Biochemist: The starting design is a 93-residue minibinder against a DUF1232 domain-containing protein from Actinomycetota.

Target: MGRKRISPTEFVSLIPNVVLLFKDLLKDPRVPRSSKALLVGTIAYIVSPIDLIPDFVPFVGAVDDALLAALVLRHFVRRAGPEVIRGHWRGDPASLDRLSRAAGVSLS

Binder: NALLKIKNATIKALKKVIKKVKDPKVKKAIKSLGKTLKIIIDFEKIVKEEEDEMDEEDKKDTDMIFYTLYAGLFNKIKALAALDKKIQAAKNQ

Co-folded model of the target and the binder:
């Protein structure tokens, strides 16, 4: 039960690795063009500078990013398979397992 | 259709807010969201052009992802508009 959950603090610490994963997927020829378009939109949203100028609503950005990352990760596990995702992940494998379980997908 | 509704609501909110916002930092942030919105719209078109190559689950995934993108932008635009109103109210005391 507790092993399946990723804390909000852990998710925020993983954002750089999630962005790198998405950037590497853009270069992977096994990823369809429509999925690459999703990645561009997702990366543009996550790296938007909006959070740098006003700090009045900091929590809204983090929640939206987590939901978005989960939806995109689920899509790519289904379309490209877990081996492609594991091959591009640069972080700790246990963190990827926790992130994928939070997204409702299995990488095993 | 829920995706079209949120997309149109987000475009409408951006156009309204960018005209009304007075604080220069808030206006800059709104313009940045406008650039992000344009990117998302352009890449949604690419996804829609390739719908023939997608099964129904792929279509649901992409619709859900774009819905989340537009809803997130809509919420950020509203939050910035509310911030501008607070700033202007503080100046008019």
């Amino acid at each position: 039960m507790g092993r399946k959950r990723i804390s909000p603090t852990e998710f925020v610490s993983l954002i750089p690795n999630v962005v790198l994963l998405f950037k590497d997927l853009l270069k992977d020829p096994r990823v369809p063009r429509s999925s690459k378009a999703l990645l561009v939109g997702t990366i543009a949203y996550i790296v938007s500078p909006i959070d740098l100028i006003p700090d009045f609503v900091p929590f809204v950005g983090a929640v939206d990013d987590a939901l978005l990352a989960a939806l995109v990760l689920r899509h790519f596990v289904r379309r490209a398979g877990p081996e492609v995702i594991r091959g591009h992940w640069r972080g700790d494998p246990a963190s990827l397992d926790r992130l994928s379980r939070a997204a409702g997908v299995s990488l095993s | 259709n829920a995706l079209l509704k949120i997309k149109n609501a987000t475009i409408k909110a951006l156009k309204k807010v960018i005209k009304k916002v007075k604080d220069p930092k808030v206006k800059k942030a709104i313009k940045s969201l406008g650039k992000t919105l344009k990117i998302i719209i352009d890449f949604e078109k690419i996804v829609k052009e390739e719908e023939d190559e997608m099964d129904e689950e792929d279509k649901k995934d992409t619709d859900m992802i774009f819905y989340t993108l537009y809803a997130g932008l809509f919420n950020k635009i509203k939050a910035l508009a509310a911030l501008d109103k607070k700033i202007q109210a503080a100046k008019n005391q």

How does it sit?

Structural biologist: All structures and binding outcomes here are computed, not measured. The binder's second and third helices cover a largely nonpolar target surface that includes Ala37, Leu38, Gly41, Tyr45 and Leu71. Alongside, acidic binder residues pair with the target's Arg78 and Arg79.

Biochemist: What does phenylalanine in place of Leu69 do?

Structural biologist: Leu69, on the third helix, rests against the target's Gly41, Tyr45 and Leu68. The mutation is expected to reduce affinity. The ring keeps those partners and adds Thr42, but binder Thr62 loses target Leu38, so the rigid bulk may disturb packing elsewhere.

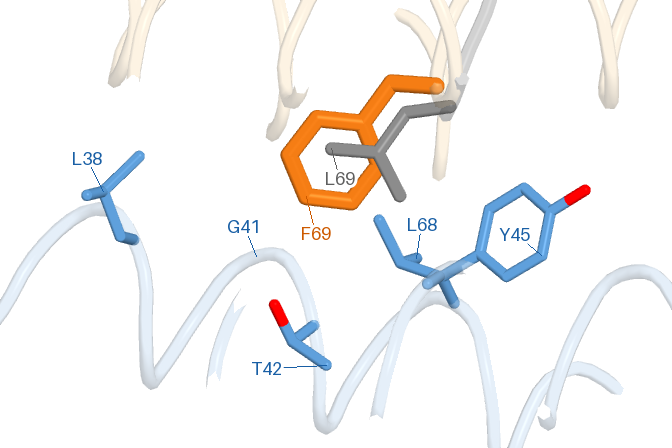
Phenylalanine (orange) in place of Leu69 (gray), with target Gly41, Thr42, Tyr45 and Leu68 in blue. The close-ups each come from a single predicted structure, whose polar contacts are dashed; only those that persist from model to model count as bonds in the text.

Biochemist: And threonine in place of Ala29?

Structural biologist: Ala29, on the second helix, grazes target Ile53. This variant scores level with the baseline, meaning the best design so far. Threonine only brushes target Leu52 and Ile53, probably too lightly to matter.

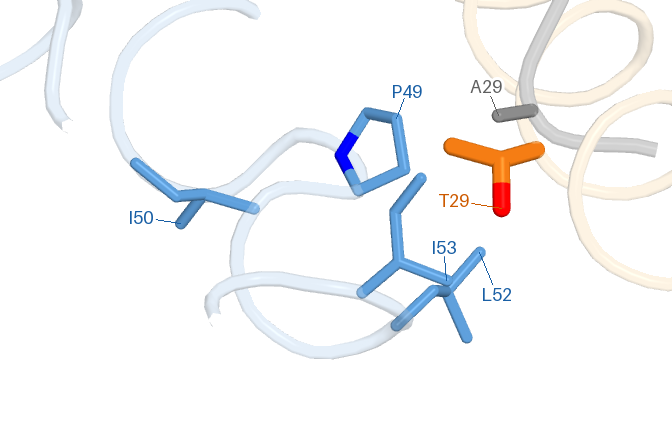
Threonine in place of Ala29, near target Leu52 and Ile53.

Biochemist: Serine in place of Gly72?

Structural biologist: Gly72, on the third helix, lies just within reach of target Tyr45 and Asp64. Serine is expected to hurt. The complex cannot be modelled reliably, so contacts offer no explanation.

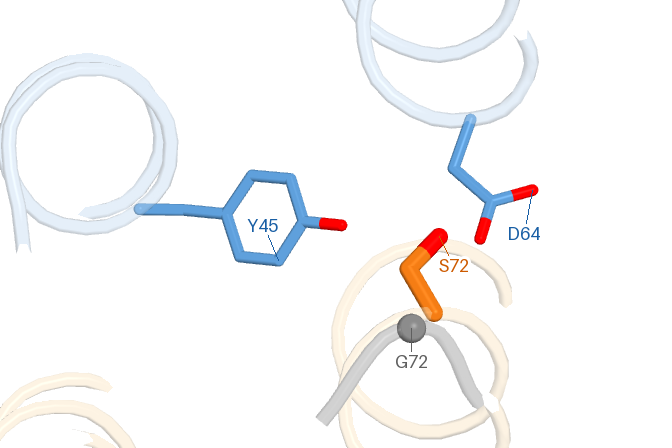
Serine in place of Gly72, with target Tyr45 and Asp64.

Biochemist: What about isoleucine in place of Leu33?

Structural biologist: Leu33, on the second helix, skims target Ser48. Predicted affinity is essentially unchanged. Isoleucine meets target Ile50 while binder Val47 loses target Leu38, perhaps an even trade.

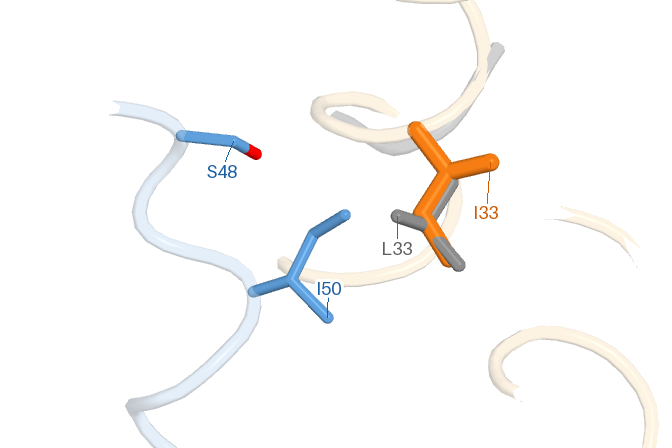
Isoleucine in place of Leu33, with target Ser48 and Ile50.

Biochemist: Valine in place of Met64, together with asparagine in place of Gly72?

Structural biologist: Met64, on the third helix, leans on target Leu71, and Gly72 lightly touches target Tyr45 and Asp64. The pair scores about even with the baseline. Valine retains Leu71, and asparagine settles against both of glycine's neighbours. A side chain can therefore fit at position 72, at least in this combination.

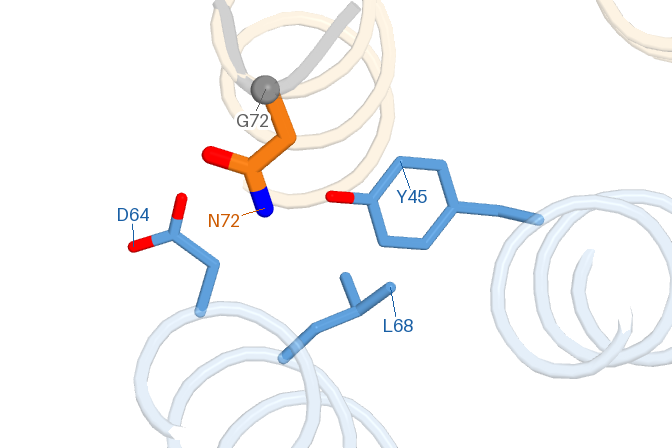
Asparagine in place of Gly72, with target Tyr45, Asp64 and Leu68.

Biochemist: And histidine in place of Gly72?

Structural biologist: The baseline still has glycine beside target Tyr45 and Asp64, and histidine scores below it. No dependable binding arrangement emerges. Size alone is an unlikely cause, since the smaller serine also scores lower.

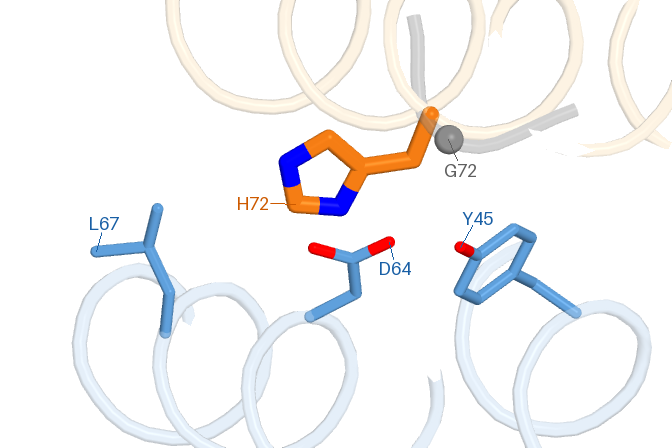
Histidine in place of Gly72, with target Tyr45, Asp64 and Leu67.

Biochemist: Glutamate in place of Ala79?

Structural biologist: Ala79, farther along the third helix, has no consistent target partner. The mutation is expected to make little difference. Glutamate reaches target Val60, whose nonpolar side chain presumably offers its charge nothing.

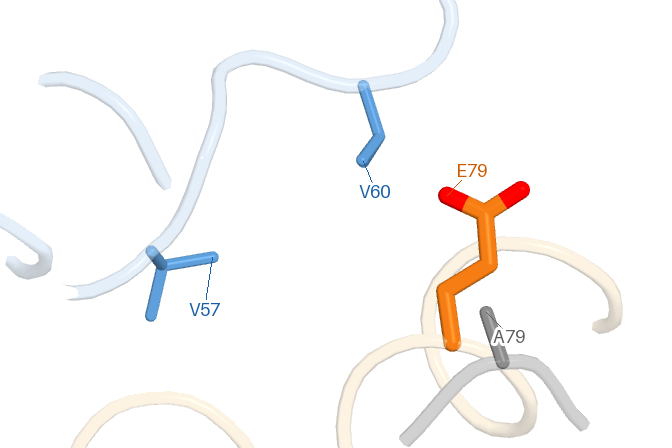
Glutamate in place of Ala79, near target Val57 and Val60.

Biochemist: How about arginine in place of Ile65?

Structural biologist: Ile65, on the third helix, nestles among target Leu38, Leu71 and Val72. Arginine is expected to reduce affinity sharply. The binder's placement becomes uncertain, but burying a charge among nonpolar side chains is a plausible cause.

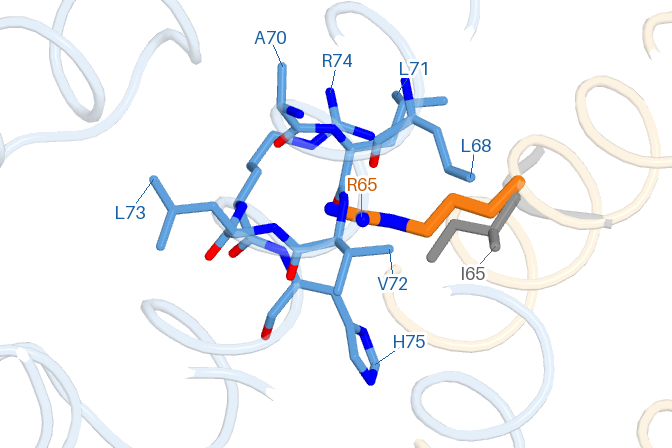
Arginine in place of Ile65, overlaid on the baseline's pose, with target Leu71, Val72 and His75.

Biochemist: Methionine in place of Leu69?

Structural biologist: Leucine again starts against target Gly41, Tyr45 and Leu68. Methionine is expected to enhance affinity, and this variant becomes the baseline. It keeps those partners and adds Thr42, while target Tyr45 gains binder Ile40 and loses packing from binder Lys76. Phenylalanine also reaches Thr42, so the advantage may lie in methionine's flexibility.

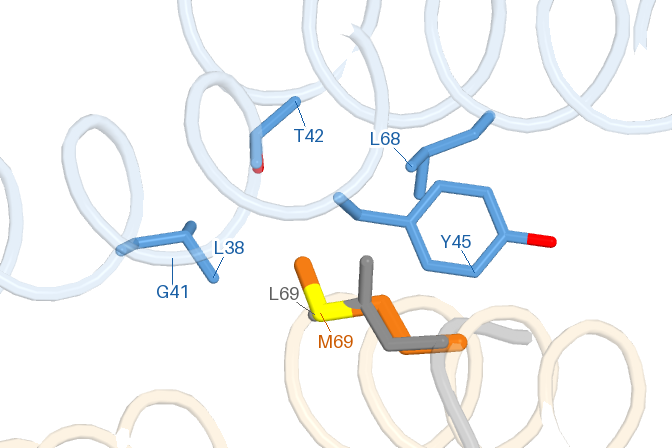
Methionine in place of Leu69, with target Gly41, Thr42, Tyr45 and Leu68.

Biochemist: Lysine in place of Ala2, with valine in place of Phe43?

Structural biologist: Ala2, on the first helix, makes no lasting target contact; Phe43, on the second, covers target Ala37 and Val40. The variant scores above the baseline, and both mutations carry forward. Lys2 finds no partner, and valine keeps only Ala37. Elsewhere, binder Glu50 gains a hydrogen bond to target Ser34, and binder Lys76 a salt bridge to target Asp65. Removing the ring may let the helix settle better, though neither mutation is tested alone.

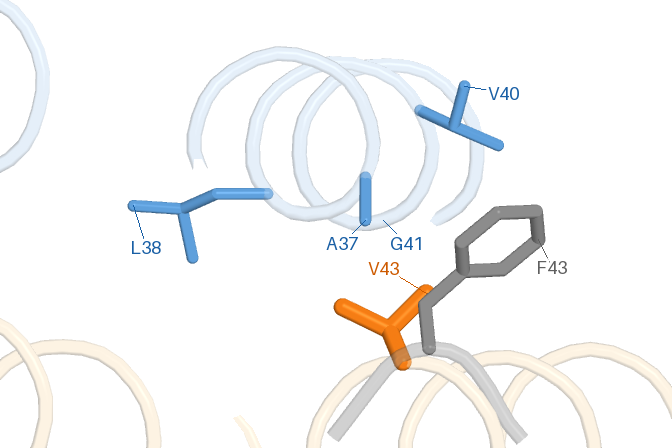
Valine in place of Phe43, with target Ala37 and Val40.

Biochemist: And alanine in place of Val43?

Structural biologist: Valine sits against target Ala37. Alanine is expected to help and joins the baseline. It holds that contact, binder Ile46 gains target Arg33, and binder Met69 trades target Thr42 for Gly41, although the Lys76 salt bridge disappears. A small side chain probably lets the helices fit more snugly.

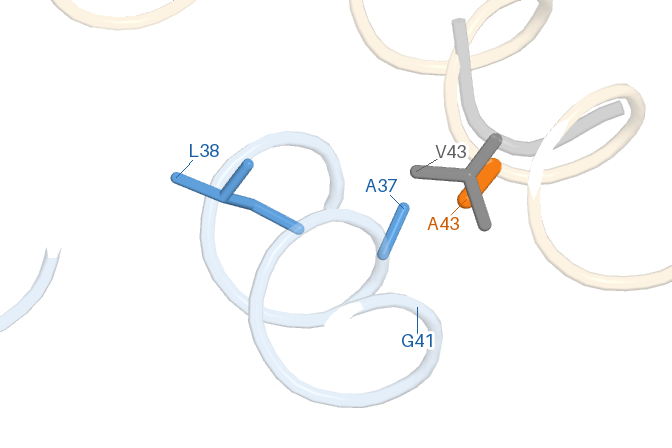
Alanine in place of Val43, with target Ala37, Leu38 and Gly41.

Biochemist: Serine in place of Leu33, plus glutamine in place of Met69?

Structural biologist: Leu33 now lacks a regular partner, while Met69 lies against target Gly41, Tyr45 and Leu68. This variant scores far below the baseline. Serine grazes target Pro49; glutamine loses Gly41 and hydrogen-bonds to target Thr42. Binder Asp58 and Asp61 also lose target His75. Burying a polar amide may be costly, but serine could contribute by weakening the binder's fold.

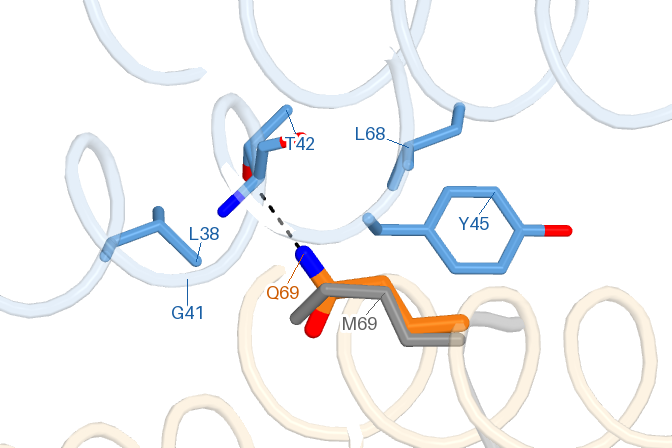
Glutamine in place of Met69, with target Thr42, Tyr45 and Leu68.

Biochemist: Glutamate in place of Lys86?

Structural biologist: Lys86, late in the third helix, has no persistent contact with the target. Reversing its charge is expected to be neutral, probably because glutamate finds no partner either.

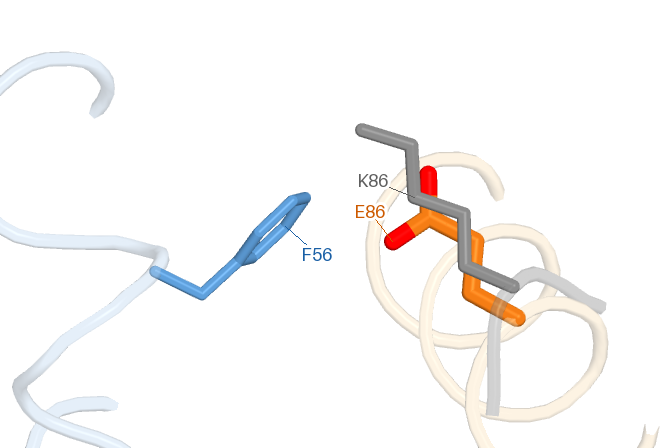
Glutamate in place of Lys86, with target Phe56.

Biochemist: What about glutamate in place of Asp58 and tyrosine in place of Asp61?

Structural biologist: Both sit early in the third helix and touch target His75. Asp58 forms salt bridges with target Arg78 and Arg79, and Asp61 with Arg74 and Arg78. Together the mutations are expected to hurt. Glutamate keeps only the Arg79 bridge, while tyrosine touches target Leu71 and hydrogen-bonds to Arg74. Lost charge pairing likely outweighs the gains, though each mutation's share is unknown.

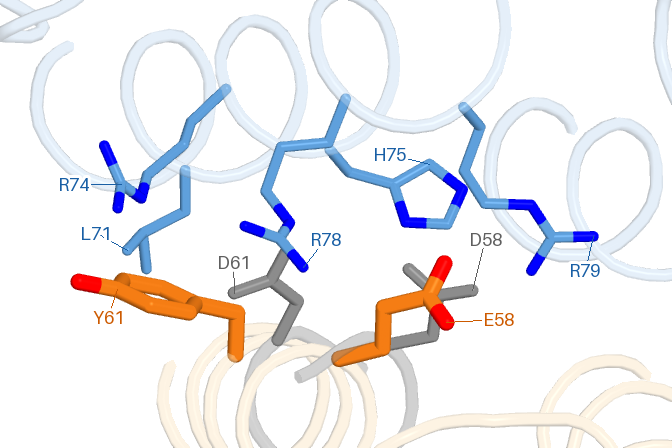
Glutamate in place of Asp58 and tyrosine in place of Asp61, with target Arg74, His75, Arg78 and Arg79.

Biochemist: Arginine in place of Lys76?

Structural biologist: Lys76, on the third helix, now only brushes target Tyr45. Arginine scores on a par with the baseline. It contacts target Ile50, hydrogen-bonds to Tyr45 and pairs with Asp65. The contacts don't explain the lack of gain; the cost of shedding water may offset them.

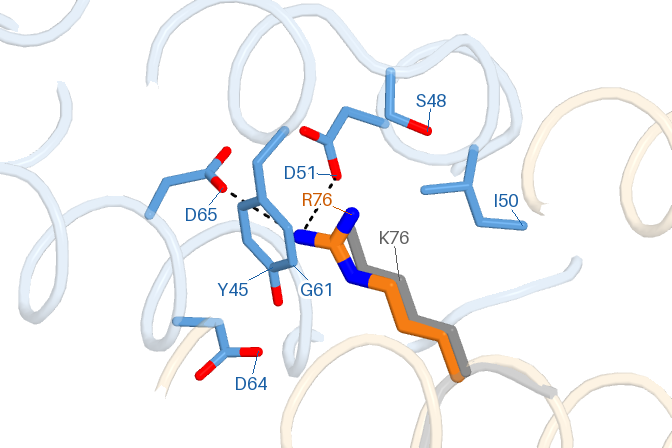
Arginine in place of Lys76, with target Tyr45, Ile50 and Asp65.

Biochemist: Glutamine in place of Glu50, with leucine in place of Ile65?

Structural biologist: Glu50, on the second helix, pairs with target Arg33 and hydrogen-bonds to the backbone of target Ser34. Ile65 touches target Leu38, Leu71, Val72 and His75. The combination is expected to reduce affinity. Glutamine still touches Ser34 but loses both polar links, and His75 parts from binder positions 58, 61 and 65. The missing charge, the altered branching or both could be responsible.

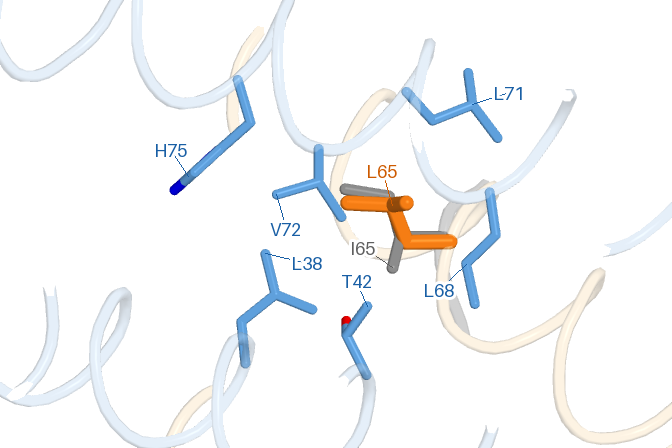
Leucine in place of Ile65, with target Leu38, Leu71, Val72 and His75.

Biochemist: Which design comes out best overall?

Structural biologist: The one with lysine in place of Ala2, alanine in place of Phe43 and methionine in place of Leu69. It scores far above the start, and its interface is predicted with confidence.

Its sequence: NKLLKIKNATIKALKKVIKKVKDPKVKKAIKSLGKTLKIIIDAEKIVKEEEDEMDEEDKKDTDMIFYTMYAGLFNKIKALAALDKKIQAAKNQ

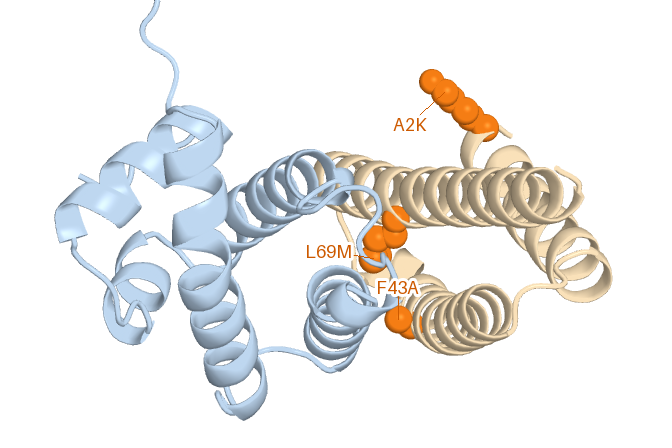
The final complex, with the target pale blue, the binder pale orange and the side chains that differ from the start as orange spheres.

Biochemist: So what does this target want from a binder?

Structural biologist: The predictions favor a closely fitted nonpolar centre: a small side chain at binder position 43 facing target Ala37, isoleucine at 65 against target Leu38, Leu71 and Val72, and flexible methionine at 69 beside target Gly41 and Tyr45. Around it they favor acidic residues, with binder Glu50 facing target Arg33, and binder Asp58 and Asp61 facing the target's arginine cluster.

They disfavor arginine at 65, phenylalanine at 69, and serine or histidine at 72. Paired mutations also caution against glutamine at 69 and against disrupting those acidic residues' salt bridges. Extra contacts from positions 76 and 79 bring no clear predicted benefit, so the fit at the centre deserves attention first.